Side-chain changes in a minibinder against the septum formation protein Maf

An arginine just past the end of a target strand was the busiest landmark of this site, contacted by a glutamate and a run of strand residues from the binder. The target was Maf from Gammaproteobacteria, and the binder was a 72-residue miniprotein. All structures and effects on binding described here came from a computer model, not from experiments.

Target sequence: MLPLVLASTSPYRAQLLEKLGLPFETASPEVDERRHEHESPVELVRRLAEAKARAVRERFPAALIIGSDQVACVEEEILGKPGSEKKAIAQLLHMRGRRVTFHTGLCLFNSAEDRVLVSCEDYHVHFRELNKHQVRRYVKKEQPFDCAGSFKS

Starting binder sequence: MSRVEITKKISLIWFLDQLRRLKDLGIDVESIFSLSPVDDDGDDYEEVFSVIVDAEDAEIVEKILDKALAQQ

In silico complex, binder last:
């Protein structure tokens, strides 16, 4: 059986994969995650999921490699990582009362056979009204500065 | 048809995984993000996620979410 590799540094994705009860290794993919001109959010996460899985091929030339990527959007606007407390607060307030869409790209790459399967799942979450006090306290507590959309992912 | 709201203190990535599972079971849900006090007297807030489902699905949906919380 081919070994299973998760091409991700996300502890949350590793925890989810552990629920399958299958042994796997993790590897850090190094890919350019910049969005191409005119690329839709779905096109982006599909491309990056595959790029991440392929990026570790040389280290794992005979494996089933999982790559993934996820973005949060309001309409077609991709919500980035805020980088600071002030920006995280502003971003969360921007999302209040709006429908946020999560696009998750998933790739399964068989590096031994050079075969890929790529999918994208969409999930919609409505953000209720959030007042400035709630948001400020949440951000100070969770410090979600490297989380897209400013909430713990 | 009556609708029920179920709210859990669960992280986004675990919640999205449960949405996938509910979709596979054919259960139609509306999903909601909100901030809730950490405790009744506290000044801190934490993320919570809710689903709105038909009452006939509420028991199985809550069991699924509770199982995910126990594993988180």
């Amino acid at each position: 059986m081919l070994p299973l590799v998760l091409a991700s540094t996300s502890p949350y994705r590793a925890q989810l994969l552990e629920k399958l009860g299958l042994p796997f290794e993790t590897a850090s993919p190094e890919v350019d995650e910049r969005r191409h001109e005119h690329e839709s959010p779905v096109e982006l996460v599909r491309r990056l999921a595959e790029a991440k899985a392929r990026a570790v091929r040389e280290r794992f030339p005979a494996a089933l490699i999982i790559g993934s990527d996820q973005v949060a959007c309001v309409e077609e606007e991709i919500l980035g990582k805020p980088g600071s407390e002030k920006k995280a607060i502003a971003q969360l307030l921007h999302m209040r009362g709006r429908r946020v869409t999560f696009h998750t790209g998933l790739c399964l790459f068989n590096s031994a056979e050079d075969r890929v399967l790529v999918s994208c799942e969409d999930y919609h979450v409505h953000f209720r009204e959030l007042n400035k006090h709630q948001v400020r306290r949440y951000v100070k507590k969770e410090q979600p500065f490297d989380c897209a959309g400013s909430f713990k992912s | 048809m009556s609708r029920v709201e179920i709210t859990k203190k669960i992280s986004l990535i675990w919640f999205l995984d449960q949405l996938r599972r509910l979709k596979d079971l054919g259960i139609d849900v509306e999903s909601i993000f909100s901030l809730s006090p950490v405790d009744d007297d506290g000044d801190d807030y934490e993320e919570v996620f809710s689903v709105i489902v038909d009452a006939e699905d509420a028991e199985i949906v809550e069991k699924i979410l509770d199982k995910a919380l126990a594993q988180q």

The binder's second strand paired with the target backbone at H126 and at that arginine, R128. Its first helix lay across target L16, F102 and Y123, while an acidic loop met target R137. Each candidate was compared with the parent sequence, meaning the best design up to that point.

The first candidate combined Y45F and Q71N, and predicted affinity held steady. On the binder's third strand, phenylalanine rested against target H133, Q134 and R137 as tyrosine had, suggesting that the hydroxyl added little. In the second helix, N71 hydrogen-bonded to target K19 through a backbone atom, where glutamine had only grazed it. Neither replacement was kept.

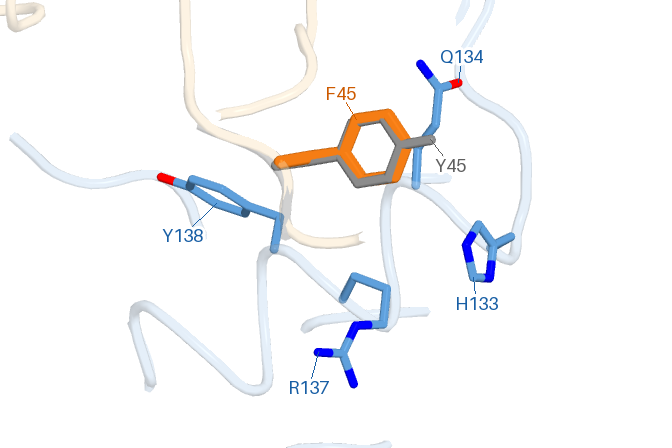
Binder Y45F near target H133, Q134, R137 and Y138, with the old side chain gray, the new one orange and target residues blue. The close-ups each come from a single predicted structure, whose polar contacts are dashed; the text goes by what most predictions agree on, which may be fewer bonds.

I32V, on the second strand, made no real difference to predicted affinity. Valine lay against target R128 just as isoleucine had, so the extra carbon seemed dispensable. The parent sequence stayed.

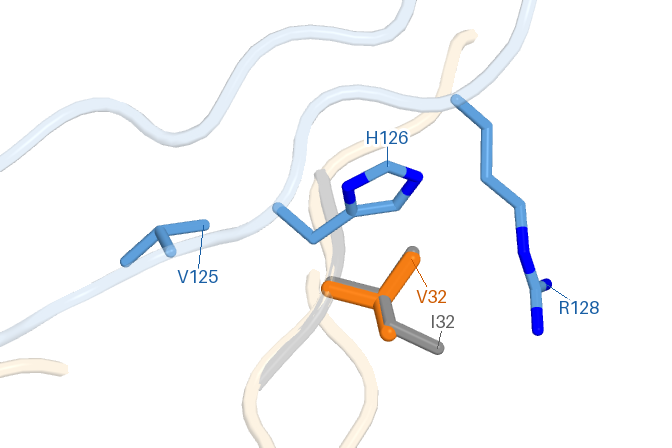
Binder I32V beside target V125, H126 and R128.

With F33M, predicted affinity was again about level. The backbone hydrogen bonds to target H126 and R128 survived, as did side-chain contact with F127 and F151. Methionine gave up target L130 and reached F102 and V125 instead. A flexible hydrophobic chain could apparently stand in for the ring, but it was not adopted.

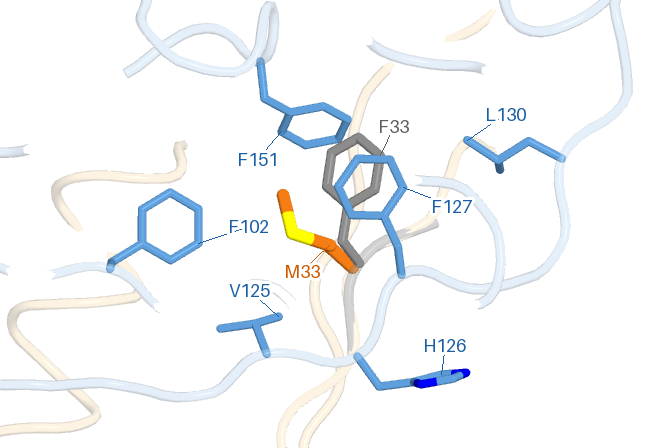
Binder F33M among target F102, V125, H126, F127, L130 and F151.

L16A with K23R, both in the first helix, brought a large predicted loss. Binder L16 had covered target F102 and Y123, whereas alanine reached only Y123, and binder R20 lost its own contact with that ring. Arginine preserved the salt bridge from position 23 to target E121. Lost hydrophobic cover over F102 was the likelier cause, though the pair could not be separated, and both were dropped.

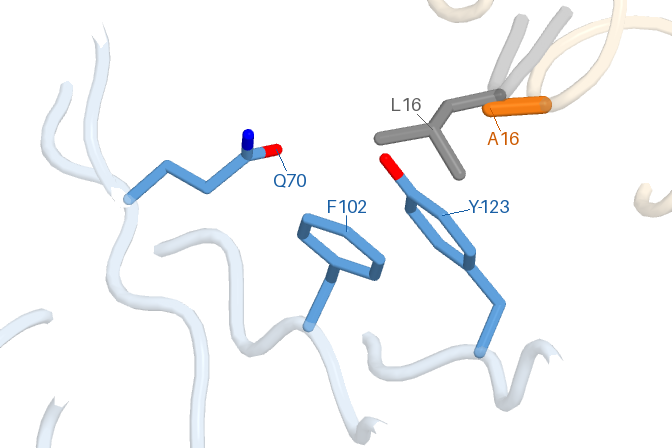
Binder L16A with target Q70, F102 and Y123.

For I13N, also in the first helix, predicted affinity rose. Isoleucine had leaned on target Y12, R13, L16 and S153. Asparagine stayed against Y12, with a backbone hydrogen bond to it, and also bonded to target Q70 and the backbone of S153. Binder W14 picked up contact with Y12 too. This corner offered polar partners that a hydrocarbon side chain could not satisfy, which probably explained the gain. N13 entered the parent sequence.

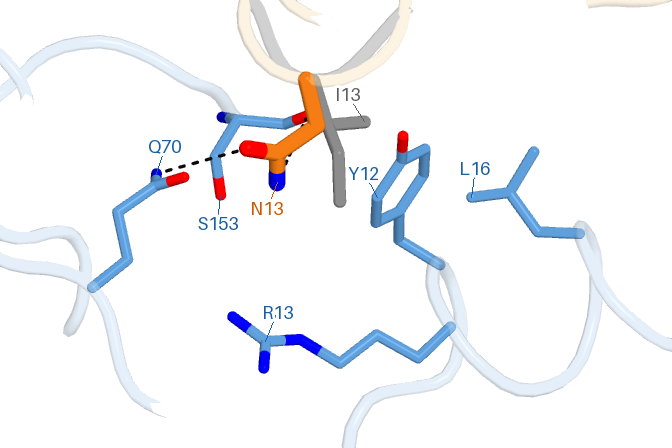
Binder I13N among target Y12, R13, L16, Q70 and S153.

Predicted affinity fell sharply when F15Y was paired with F49N. Binder F49, on the third strand, had rested on target V125, and F15 in the first helix had brushed it. Neither new residue held a steady target contact, and binder N13 lost its bond to target Q70. Added polarity beside a valine may have been unfavorable, or the binder's own core may have been disturbed. Both replacements were discarded.

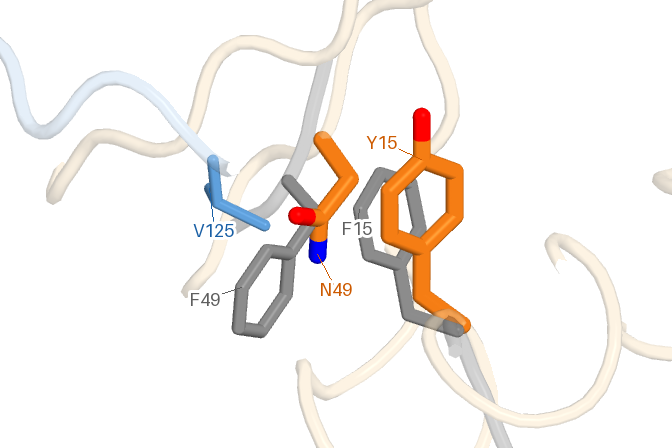
Binder F49N and F15Y near target V125.

S11A plus F33Y left predicted affinity essentially unchanged. Loop position 11 stayed marginal, with alanine skimming target K152 as well as S153. Tyrosine at 33 retained the strand pairing and the contacts with target F127 and F151, so there appeared to be room for a hydroxyl. The pair was not carried forward.

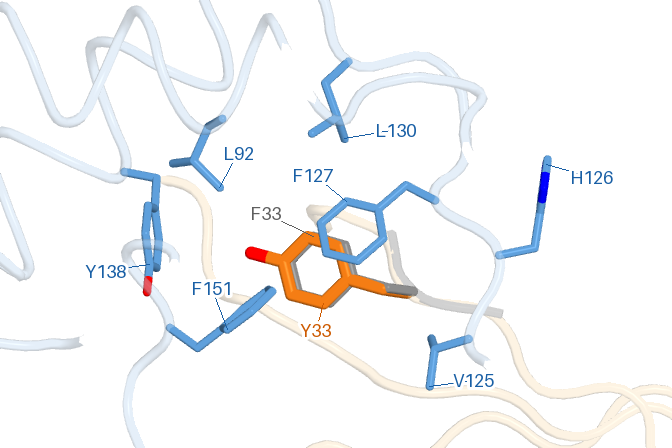
Binder F33Y with target L92, V125, H126, F127, L130, Y138 and F151.

Y45M produced neither a predicted gain nor a loss. Tyrosine had lain against target Q134 and R137, while methionine touched Q134 and Y138. Binder D43 also lost its salt bridge and backbone hydrogen bond to target R137, suggesting that these links were not essential. Y45 remained.

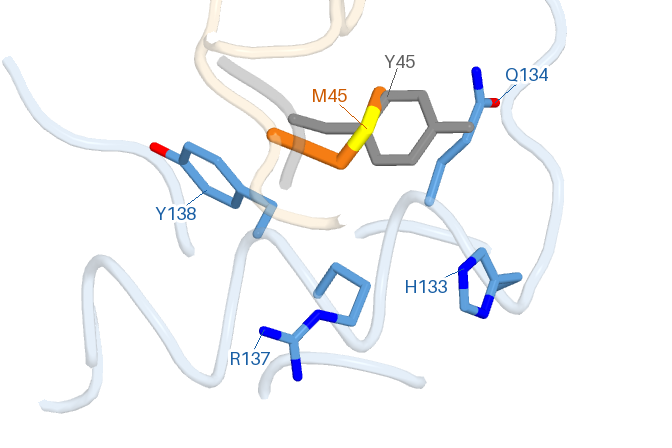
Binder Y45M beside target H133, Q134, R137 and Y138.

A large predicted loss followed L16S. Leucine had sat against target F102, but serine made no lasting contact. Binder L12 also came off F102, and N13 lost its hydrogen bonds to target Y12 and Q70. Together with the earlier alanine, this isolated replacement suggested that position 16 needed hydrophobic bulk to seat the helix. Leucine stayed.

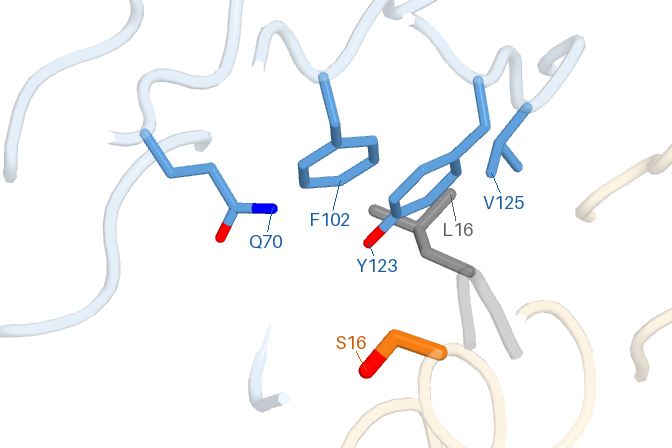
Binder L16S near target Q70, F102, Y123 and V125.

S11Q and S31N together made predicted affinity fall steeply. Glutamine at 11 only grazed target S153, like the serine before it. On the second strand, N31 kept the serine's contact with target V125 and its backbone pairing with H126, and even added a hydrogen bond to the backbone of H124. The contacts did not explain the loss, and both serines were retained.

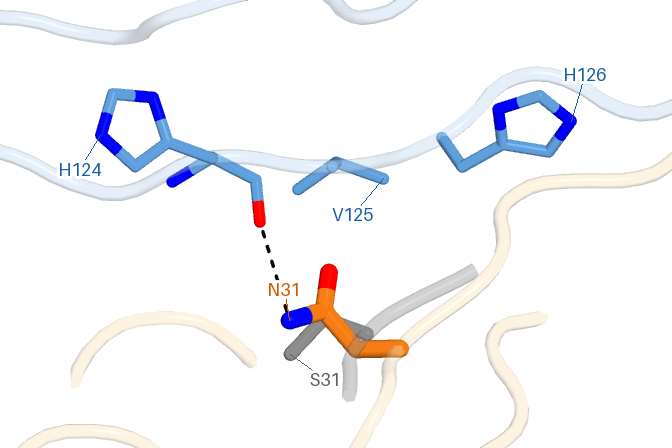
Binder S31N alongside target H124, V125 and H126.

The combination of K23R and S34D gave a predicted gain. Lysine had made only a salt bridge to target E121. Arginine kept that, hydrogen-bonded to the backbone of target D122 and lay against Y123, as suits a broad, flat group with several hydrogen-bond donors. On the second strand, D34 touched target R128 as serine had. Its negative charge may have complemented that arginine, although no salt bridge appeared. The credit could not be divided, and both joined the parent sequence.

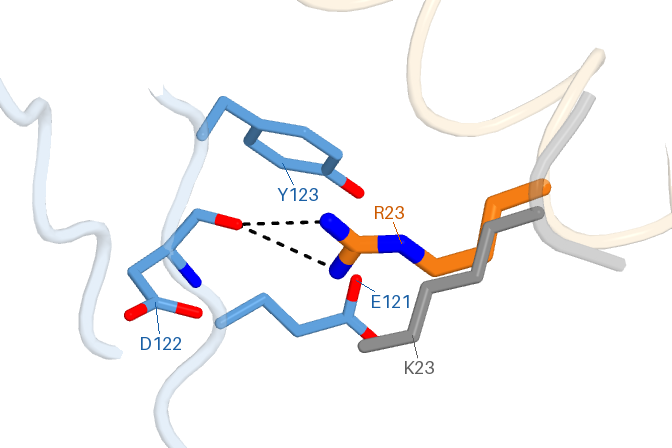
Binder K23R with target E121, D122 and Y123.

Under R23K with D34P, predicted affinity dropped heavily. The model could not place the binder reliably, so there were no new contacts to compare with those of R23 at target E121, D122 and Y123, or of D34 at R128. Lysine had been workable in earlier parent sequences, which cast suspicion on the proline. Its ring restricts the backbone and removes the amide hydrogen, and it may have distorted the pairing strand. The pair was rejected.

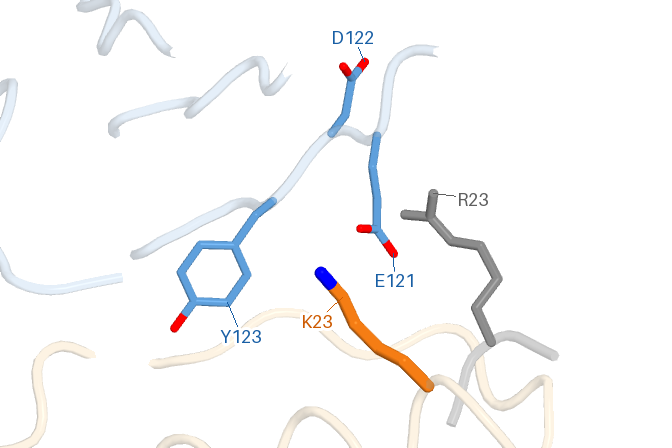
Binder R23K and target E121, D122 and Y123.

Predicted affinity hardly moved with E47Q on the third strand. Glutamine kept the glutamate's contact with target K152 and the hydrogen bond to its backbone, but lost the bond to Y138. Elsewhere, binder L12 gained a backbone bond with K152, and R23 lost its salt bridge to target E121. A charge at 47 seemed optional, and the parent sequence stood.

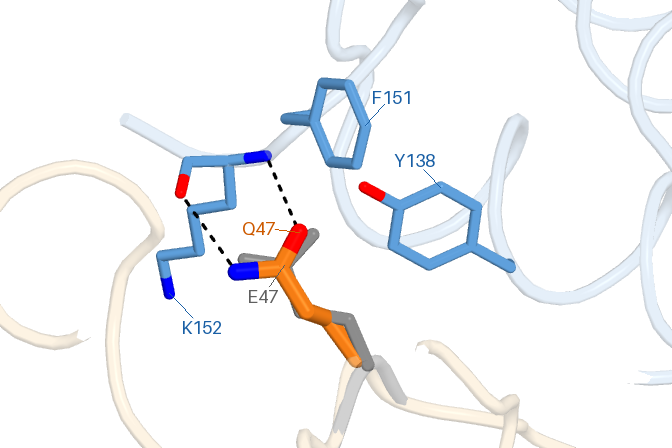
Binder E47Q near target Y138, F151 and K152.

Y45M, now in the parent sequence containing R23 and D34, was neutral for predicted affinity. Methionine kept target Q134 and R137 and exchanged H133 for Y138. Hydrogen bonds from binder L35 to target Q134, and from D43 to H133 and R137, disappeared at no evident net cost. The replacement was not kept.

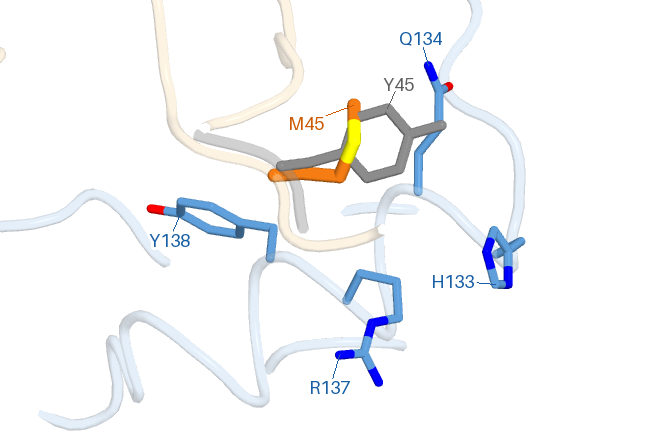
Binder Y45M against target H133, Q134, R137 and Y138.

Combining I32Y with Y45M yielded no appreciable predicted change. The larger Y32 reached target H126 in addition to R128. M45 held Q134 and gained Y138 but left H133 and R137, while binder L35 lost contact with target L130. Both positions seemed to accept quite different shapes, and neither replacement was adopted.

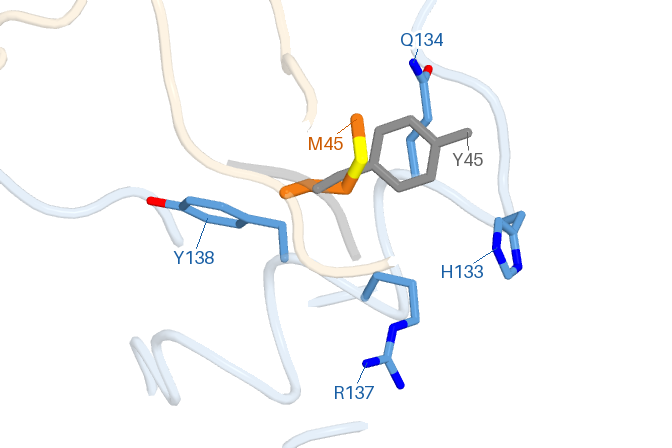
Binder Y45M with target H133, Q134, R137 and Y138 around it.

L35S, on the second strand, caused a large fall in predicted affinity. Leucine had nestled among target L130, Q134, V135 and Y138. Serine left only a backbone hydrogen bond to target E129, and the binder shifted position, losing the salt bridge from its E5 to target R128 and the contact of its L12 with F102. The leucine probably anchored the pose in a largely hydrophobic pocket that serine could not fill, and it was retained.

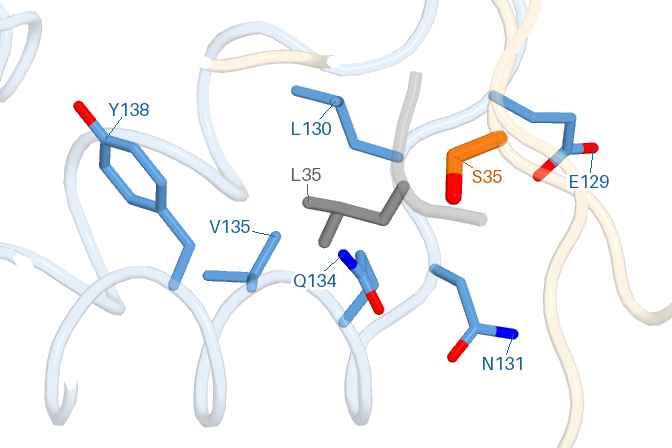
Binder L35S near target E129, L130, N131, Q134, V135 and Y138.

Y45M with Q71E left predicted affinity where it was. Methionine again traded target H133 for Y138, and the nearby hydrogen bonds of binder L35 and D43 were lost. E71 turned a simple contact with target K19 into a salt bridge, perhaps too exposed to water to count for much. The parent sequence was unchanged.

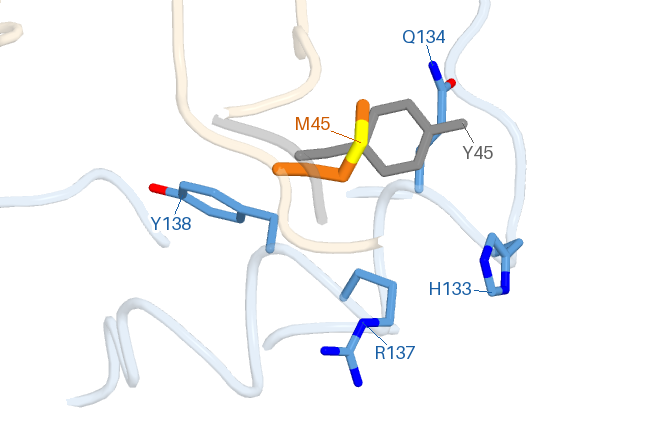
Binder Y45M next to target H133, Q134, R137 and Y138.

On its own, I32Y had little effect on predicted affinity. Tyrosine added target H126 to the R128 contact that isoleucine had made, and binder S31 gained a hydrogen bond with H126, while R23 lost its salt bridge to target E121. Extra bulk here offered no net benefit, so I32 stayed.

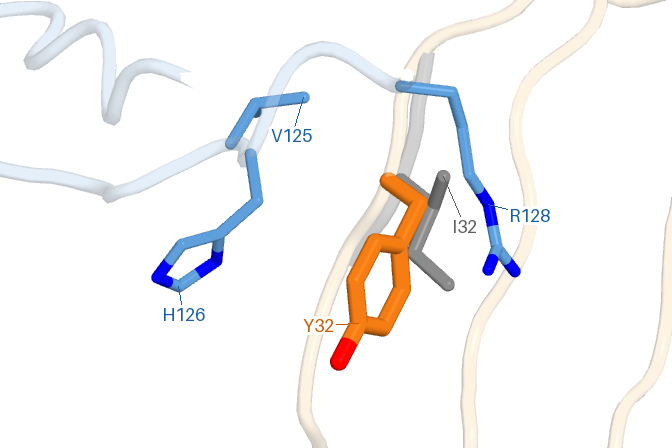
Binder I32Y alongside target V125, H126 and R128.

The best design overall carried I13N, K23R and S34D. Its predicted affinity was higher than that of the starting binder, and its interface was modelled with confidence.

Final binder sequence: MSRVEITKKISLNWFLDQLRRLRDLGIDVESIFDLSPVDDDGDDYEEVFSVIVDAEDAEIVEKILDKALAQQ

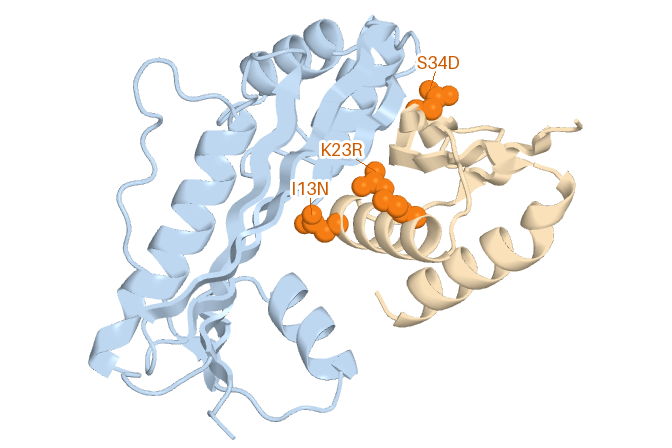
The whole final complex, with the target pale blue, the binder pale orange and side chains that differ from the start as orange spheres.

The predictions favored a binder with a strand paired to target H126 and R128, flanked by hydrophobic anchors: leucine at 16 against target F102, and leucine at 35 among L130, V135 and Y138. Position 33 accepted phenylalanine, tyrosine or methionine against target F127 and F151. Around these, the model preferred asparagine at 13, facing target Y12 and Q70, and the combination of arginine at 23, near E121 and Y123, with aspartate at 34 beside R128. Binder positions 32, 45, 47 and 71 tolerated the alternatives tried without improving.

The clearest thing to avoid, by these predictions, was a small polar side chain at binder position 16 or 35. Paired replacements also argued, with less certainty about the culprit, against alanine at 16, proline at 34, changing the serines at 11 and 31 to glutamine and asparagine together, and making the phenylalanines at 15 and 49 more polar near target V125.